# Designing a helical minibinder for a Flavobacteriales GIN domain protein

The target is an auto-transporter adhesin head GIN domain-containing protein from Flavobacteriales, and the sequence used may be just one domain of it. Its binding site combines strands and loops, with hydrophobic side chains lying among polar ones. The binder is a 90-residue minibinder with three helices.

Target sequence: MRIWFVSLFLLVATFCYSQKSIKKKFRGTYEGEIPSYQVFNGSLPLEIAKTSISVELSKSKISMKIGMLSYEGNLSLSSTETEIIILATIEGLSIPEKITLNKKNKAMIRFGRSPQPNARLTKVKRSKK

Starting binder: SEFEEEVKEFKKEVSKLRKKVMKLRKKVEEKKGSKKKLKKMAKKLYEQLNQLQAELLELDPDDEKVKKLIKKVETLQIVVEHLLNQIEKQ

Folding the sequences together gives this model.
């Protein structure tokens, strides 16, 4: 618990020293799936089926679809040696989304809220138009 | 105390919303109601849960009762998101 809060504080501090916009090579559409999982709310578990997820990154904004639901937000960026760390502030929600991008292969991880698992996304090829 | 009464009121509100979410879940699973009606109900509950989350985050984050309420609201948000996706597939 306290380690979790320390990690949040470190992310905030890193934000103060980070880039304000995503470099062009990382912009675009990423697609993947949230694996199935169980949610316990009452006496019987609810099985949540595998759900598609897509993330579109532009210069300073994010658009995310989870199944049929759409979310729009703004980006706060920081970096490590190997990853870009994205905190996305989503309109209407109080808890930001955490997303990481691997700098070498552009593999994206969208972090879930327990018990929702993390999703792995890959960048799709741009339309030639 | 003033804080304890506030937390007690939030606990009542979370419980009330949980009951509404479970009732909606039953309707969605049994396909009782039009897609438009179910979607409206689910969106209203989602907005209420998001507002409740914002209010809970203003409280003492180290209080164990507050942490439990925040987690319960997060769980309900996940359930409603799932229900919205199920309704859209109907």
């Amino acid at each position: 618990m306290r380690i979790w809060f320390v990690s949040l504080f470190l992310l905030v501090a890193t934000f103060c020293y980070s880039q304000k916009s995503i470099k062009k090579k990382f912009r675009g559409t990423y697609e993947g799936e949230i694996p199935s999982y169980q949610v316990f709310n009452g006496s019987l578990p609810l099985e949540i089926a595998k759900t598609s997820i897509s993330v579109e990154l532009s210069k300073s904004k994010i658009s995310m679809k989870i199944g049929m639901l759409s979310y729009e937000g703004n980006l706060s960026l920081s970096s490590t040696e190997t990853e870009i760390i994205i905190l996305a502030t989503i309109e209407g929600l109080s808890i930001p989304e955490k997303i990481t991008l691997n700098k070498k292969n552009k593999a994206m991880i969208r972090f879930g809220r327990s018990p929702q698992p993390n999703a792995r996304l890959t960048k799709v090829k741009r339309s030639k138009k | 105390s003033e804080f304890e009464e506030e937390v007690k009121e939030f606990k009542k509100e979370v419980s009330k919303l949980r009951k509404k979410v479970m009732k909606l879940r039953k309707k969605v699973e049994e396909k009782k109601g039009s897609k438009k009606k179910l979607k409206k109900m689910a969106k209203k509950l989602y907005e209420q849960l998001n507002q409740l989350q914002a209010e809970l985050l203003e409280l003492d984050p180290d209080d164990e009762k507050v942490k439990k309420l925040i987690k319960k609201v997060e769980t309900l948000q996940i359930v409603v998101e799932h229900l919205l996706n199920q309704i859209e597939k109907q």

All structures and verdicts on binding here are computed, and none has been tested by experiment. Each step is compared with the parent sequence, the best design up to that point.

## Around target Asn41 and Leu46

Step 1, T75Y, gives a poorer predicted binder. Binder Thr75, on helix 3, rests against target Asn41. Tyrosine keeps that contact and reaches target Val39, while binder Ile78 picks up target Ile48. However, binder Lys71 loses its hydrogen bond to the backbone of target Ser114, which suggests that making room for the ring shifts the helix.

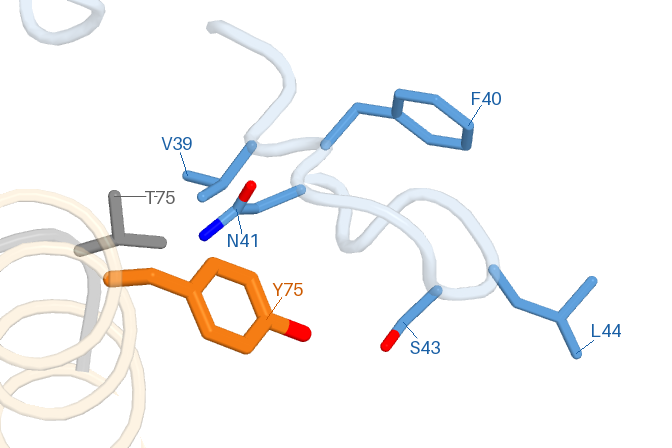
T75Y near target Val39, Phe40 and Asn41, with the old side chain gray, the new one orange and target residues blue. The close-ups each come from a single predicted structure, whose polar contacts are dashed; a bond that most other predictions lack is treated as absent in the text.

With E29L in step 2, the modelled interaction gets weaker. Binder Glu29, on helix 1, only grazes target Leu46, and leucine finds no lasting contact at all. Binder Thr75 also loses target Asn41, and binder His82 loses target Leu46. A nearby hydrophobic residue evidently does not guarantee a partner for a new one.

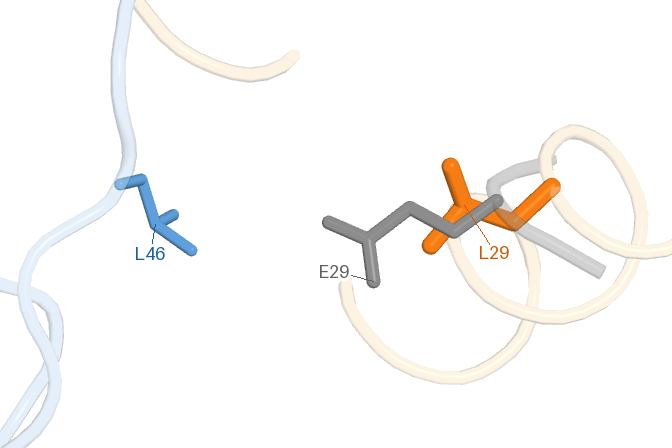
E29L and target Leu46.

Step 3 is H82F, and the modelled interface deteriorates. Histidine and phenylalanine at this helix 3 position both lie against target Leu46 and Ile48, so the contacts do not explain the result. Histidine's smaller, more polar ring may fit better.

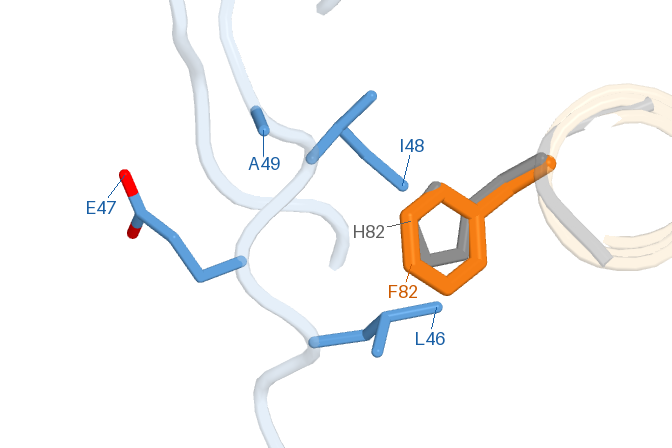
H82F beside target Leu46, Glu47 and Ile48.

## The Ser94 loop and Arg113 of the target

M22N/Q53E/E74D, in step 4, leaves predicted binding about the same. On binder helix 1, Asn22 hydrogen-bonds to target Asn41, which methionine hardly reached. On helix 2, Glu53 keeps glutamine's contact with target Ile95, loses Ser94 and forms a salt bridge with target Arg113. On helix 3, Asp74 also pairs with Arg113, which Glu74 only brushed. Binder Asn50 meanwhile engages target Gly92, Leu93 and Ser94. Burying charges costs favorable contact with water, which may offset the new bonds. None of the changes is kept.

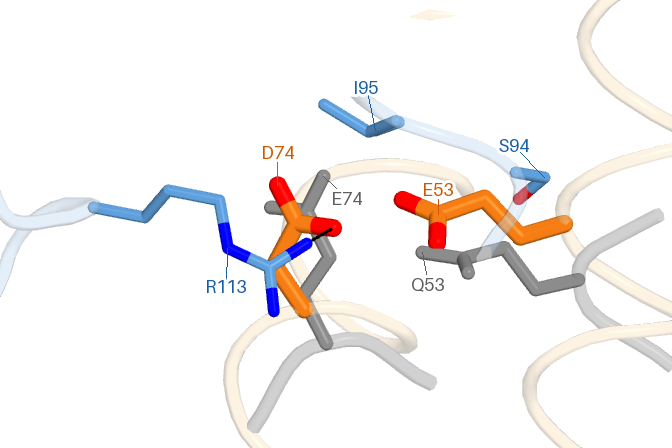
Q53E and E74D with target Ser94, Ile95 and Arg113.

In step 5, A54P makes the modelled interaction weaker. Proline sits against target Ser94, which alanine scarcely touched, but binder Thr75 loses target Asn41. Proline lacks the backbone NH needed for helical hydrogen bonding, so a distortion of helix 2 is a plausible cause.

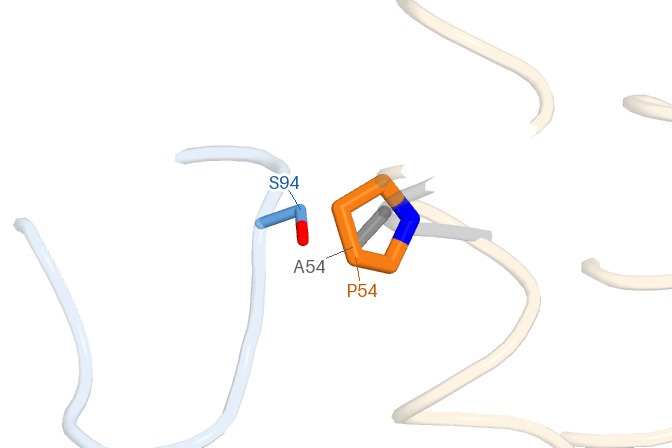
A54P beside target Ser94.

## Target Met68 and the Asn41 loop

Y46V/K67L/N85F, in step 6, is a far poorer predicted binder, with no reliable placement on the target. In the parent sequence, binder Tyr46 on helix 2 brushes target Tyr71 and Leu93, and Lys67 on helix 3 has no stable partner. Binder Asn85, further along helix 3, lies against target Gly67 and hydrogen-bonds to the backbone of Met68. A phenylalanine side chain cannot make that bond, but the blame cannot be assigned to any single change.

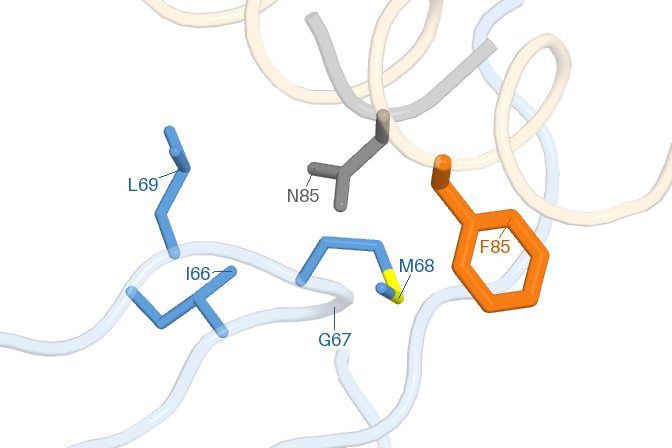
N85F with target Ile66, Gly67, Met68 and Leu69.

Step 7 brings E88L, and the modelled interface improves. Both side chains, near the end of helix 3, contact target Met68. The likely advantage is chemical, since leucine offers methionine a nonpolar surface where glutamate brought a charge. E88L enters the parent sequence.

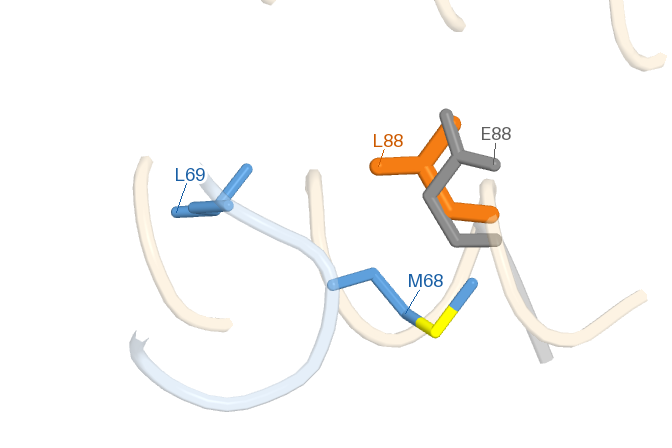
E88L next to target Met68 and Leu69.

M22N alone, in step 8, yields a better predicted binder and is carried forward. The glancing contact between binder Met22 and target Asn41 becomes a hydrogen bond, a natural pairing for amides that can both donate and accept. The same change appeared in step 4 without a net gain. Its companions there may have masked it, although that design also lacked Leu88.

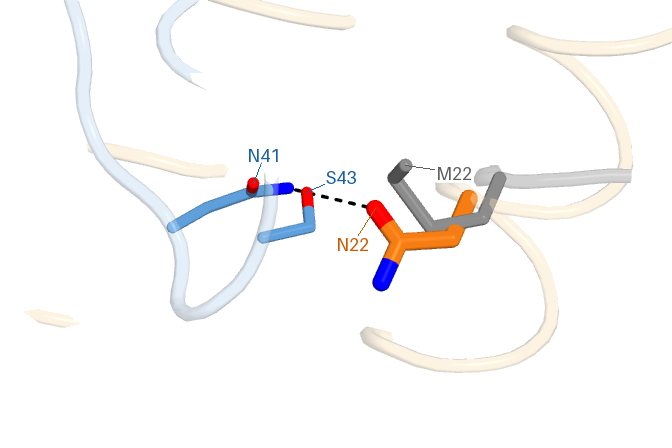
M22N with target Asn41 and Ser43.

## Binder helix 2 and the connecting loops

N50Q in step 9 makes little difference to the modelled interaction and is not kept. Binder Asn50 only skims target Gly92, Leu93 and Ser94. The longer glutamine rests on Leu93 and hydrogen-bonds to Ser94 and its backbone. Binder Gln53 also bonds to Ser94, Gln77 bonds to target Arg113, and Asn85 meets target Gly67. These additions may do little more than replace interactions with water.

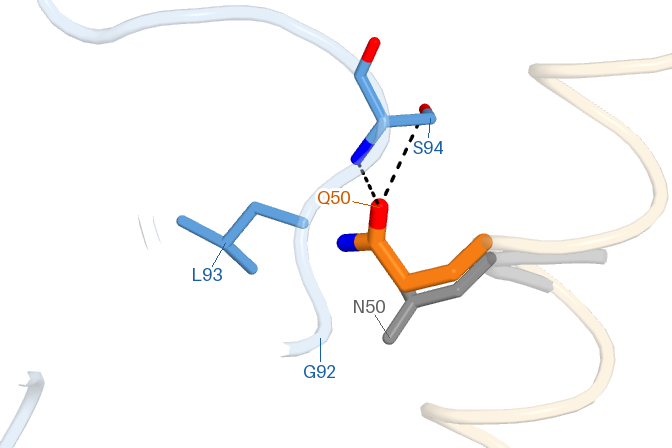
N50Q along target Gly92, Leu93 and Ser94.

After D62E in step 10, predicted binding is essentially unchanged, and the parent sequence stays. Neither acid holds a target contact from this binder loop. Binder Asn85 gains target Gly67, to no evident benefit.

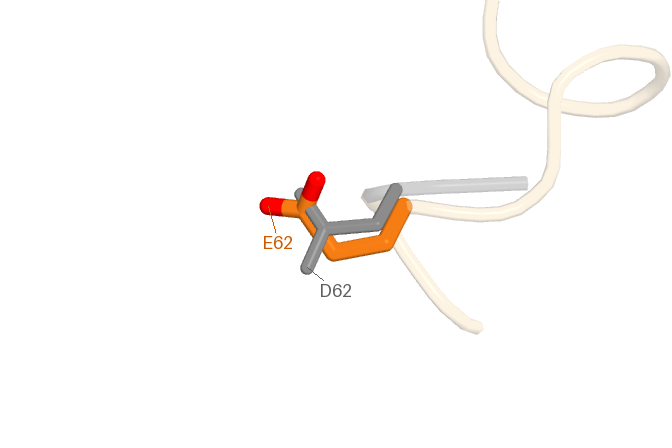
D62E, with no target residue close enough to be drawn.

Step 11, S34T, also leaves the modelled interface about as good as before and is not adopted. Serine and threonine in this binder loop both lack a steady target partner. Elsewhere, binder Gln77 gains a hydrogen bond and Glu81 a salt bridge to target Arg113. Both exist in the starting design, so they seem to come and go between models.

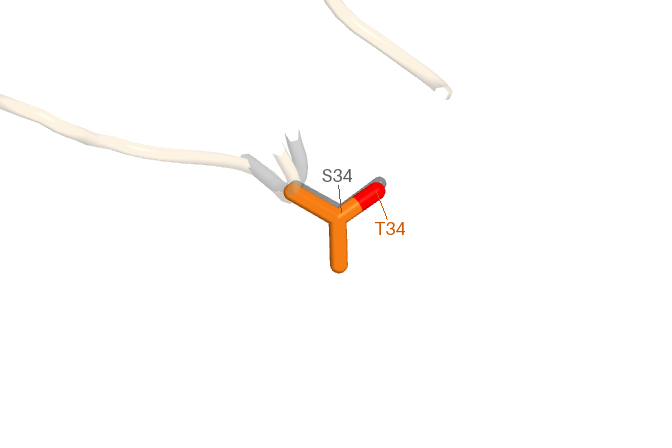
S34T, with no target residue near enough to show.

## Binder helix 3 and its neighbors

With K71Y/V79F/L84V in step 12, the modelled interface deteriorates sharply. All three changes lie on helix 3. Binder Tyr71 only grazes target Ser114 and Pro115, giving up lysine's hydrogen bond to the Ser114 backbone. Phe79 retains valine's contact with target Leu46, and the smaller Val84 retains leucine's with target Leu69, but binder Arg25 loses Leu46. The missing bond, crowding by the phenyl ring and looser packing at Leu69 are all possible causes that this step cannot separate.

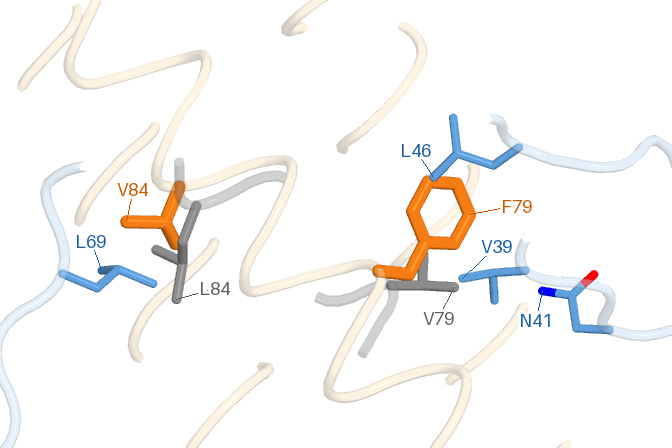
V79F and L84V with target Val39, Asn41, Leu46 and Leu69.

Step 13 combines K16R/K43R/L76N, and the modelled interaction gets stronger. Binder positions 16 and 43, on helices 1 and 2, make no steady target contact as either lysine or arginine. On helix 3, Asn76 hydrogen-bonds to target Asn41, which leucine only brushed. Binder Val79 adds contacts with target Val39 and Asn41, and Glu81 regains its salt bridge to target Arg113. The resemblance to M22N makes L76N the likeliest contributor, but it is not tested alone. All three changes join the parent sequence.

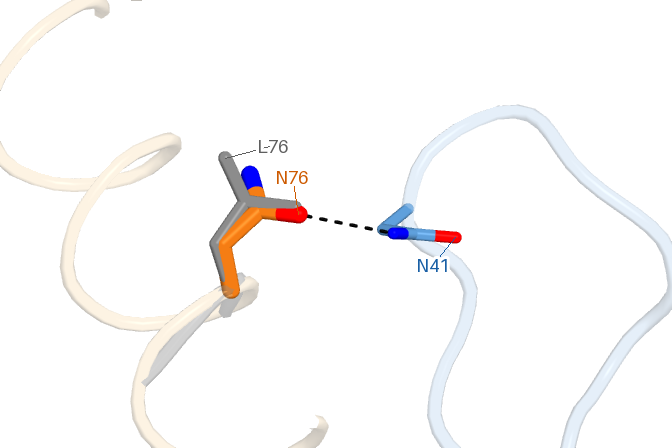
L76N and target Asn41.

V79I, in step 14, is neither a better nor a poorer predicted binder, so valine stays. Isoleucine covers the same target residues, Val39, Asn41 and Leu46, and the site appears to tolerate its extra carbon without rewarding it. Binder Arg18 gains contact with target Asn41, while Asn50 loses target Leu93.

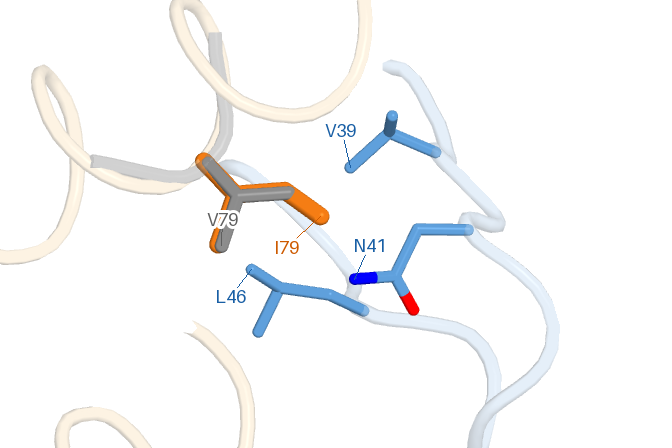
V79I among target Val39, Asn41 and Leu46.

For N50Q/E74T/T75I in step 15, the modelled interaction holds roughly level, and nothing is kept. Binder Gln50 preserves the contact with target Leu93 and again bonds to Ser94. Thr74 touches target Arg113 where glutamate touched Ile95, and Ile75 adds target Val39 to threonine's contact with Asn41. Binder Gln53 and Glu81 gain hydrogen bonds to target Ser94 and Tyr71, respectively. In exchange, binder Leu57 leaves Ser94, Val79 leaves Asn41, and Glu81 loses its salt bridge to Arg113. The gains and losses seem to cancel.

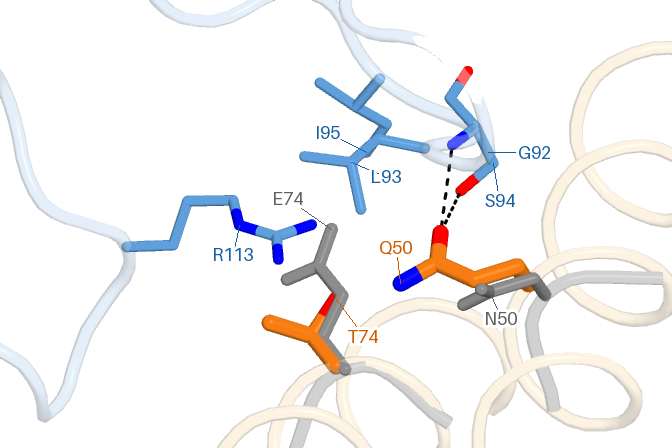
N50Q and E74T near target Leu93, Ser94, Ile95 and Arg113.

Step 16, V79S, produces a poorer predicted binder. Serine hardly reaches target Val39, Asn41 and Leu46, all of which valine contacts, and probably leaves this largely nonpolar patch underfilled. The shifts at binder Arg18 and Asn50 match those seen with V79I, so they are unlikely to explain the decline.

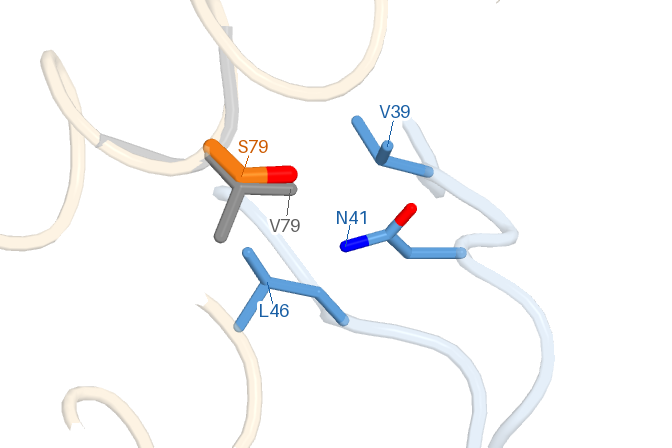
V79S with target Val39, Asn41 and Leu46.

Step 17 applies S34T to the current parent sequence, and predicted binding again stays about the same. The loop position remains without a steady target contact, while binder Asn50 loses target Leu93. The change is not kept.

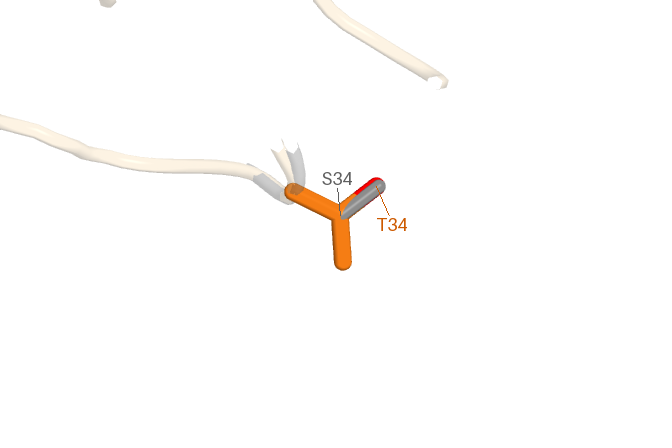
S34T, with no target residue within drawing distance.

## The whole interface

The best design is the one from step 13, carrying K16R/M22N/K43R/L76N/E88L. It is a far better predicted binder than the start, and its interface is modelled with confidence.

Final binder: SEFEEEVKEFKKEVSRLRKKVNKLRKKVEEKKGSKKKLKKMARKLYEQLNQLQAELLELDPDDEKVKKLIKKVETNQIVVEHLLNQILKQ

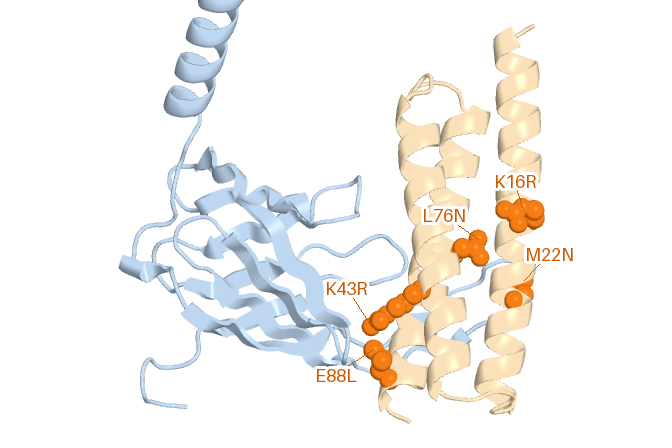
The final complex, with the target pale blue, the binder pale orange and side chains that differ from the start as orange spheres.

The predictions favor a binder whose helix 3 matches the target's chemistry position by position. Target Asn41 suits small amide partners: asparagine at binder position 22 and, on less direct evidence, at 76. Target Met68 prefers leucine to glutamate at binder position 88. The patch formed by target Val39 and Leu46 suits valine or isoleucine at binder position 79, and target Leu46 and Ile48 prefer histidine to phenylalanine at 82. Binder Ile78 and Leu84 supply further nonpolar contact with target Tyr37 and Leu69, while helix 2 covers the loop from target Leu93 to Ile95.

Binder Lys71 and Asn85 hydrogen-bond to the target backbone and are prudent to keep, although their replacements are only tested in combinations. Binder Gln77 and Glu81 provide polar partners for target Arg113. Adding acids near that arginine, or hydrogen bonds to target Ser94, brings no net predicted gain in the designs tried, and neither do conservative swaps in the binder loops. The predictions argue against tyrosine at binder position 75, leucine at 29, serine at 79 and proline at 54 within helix 2.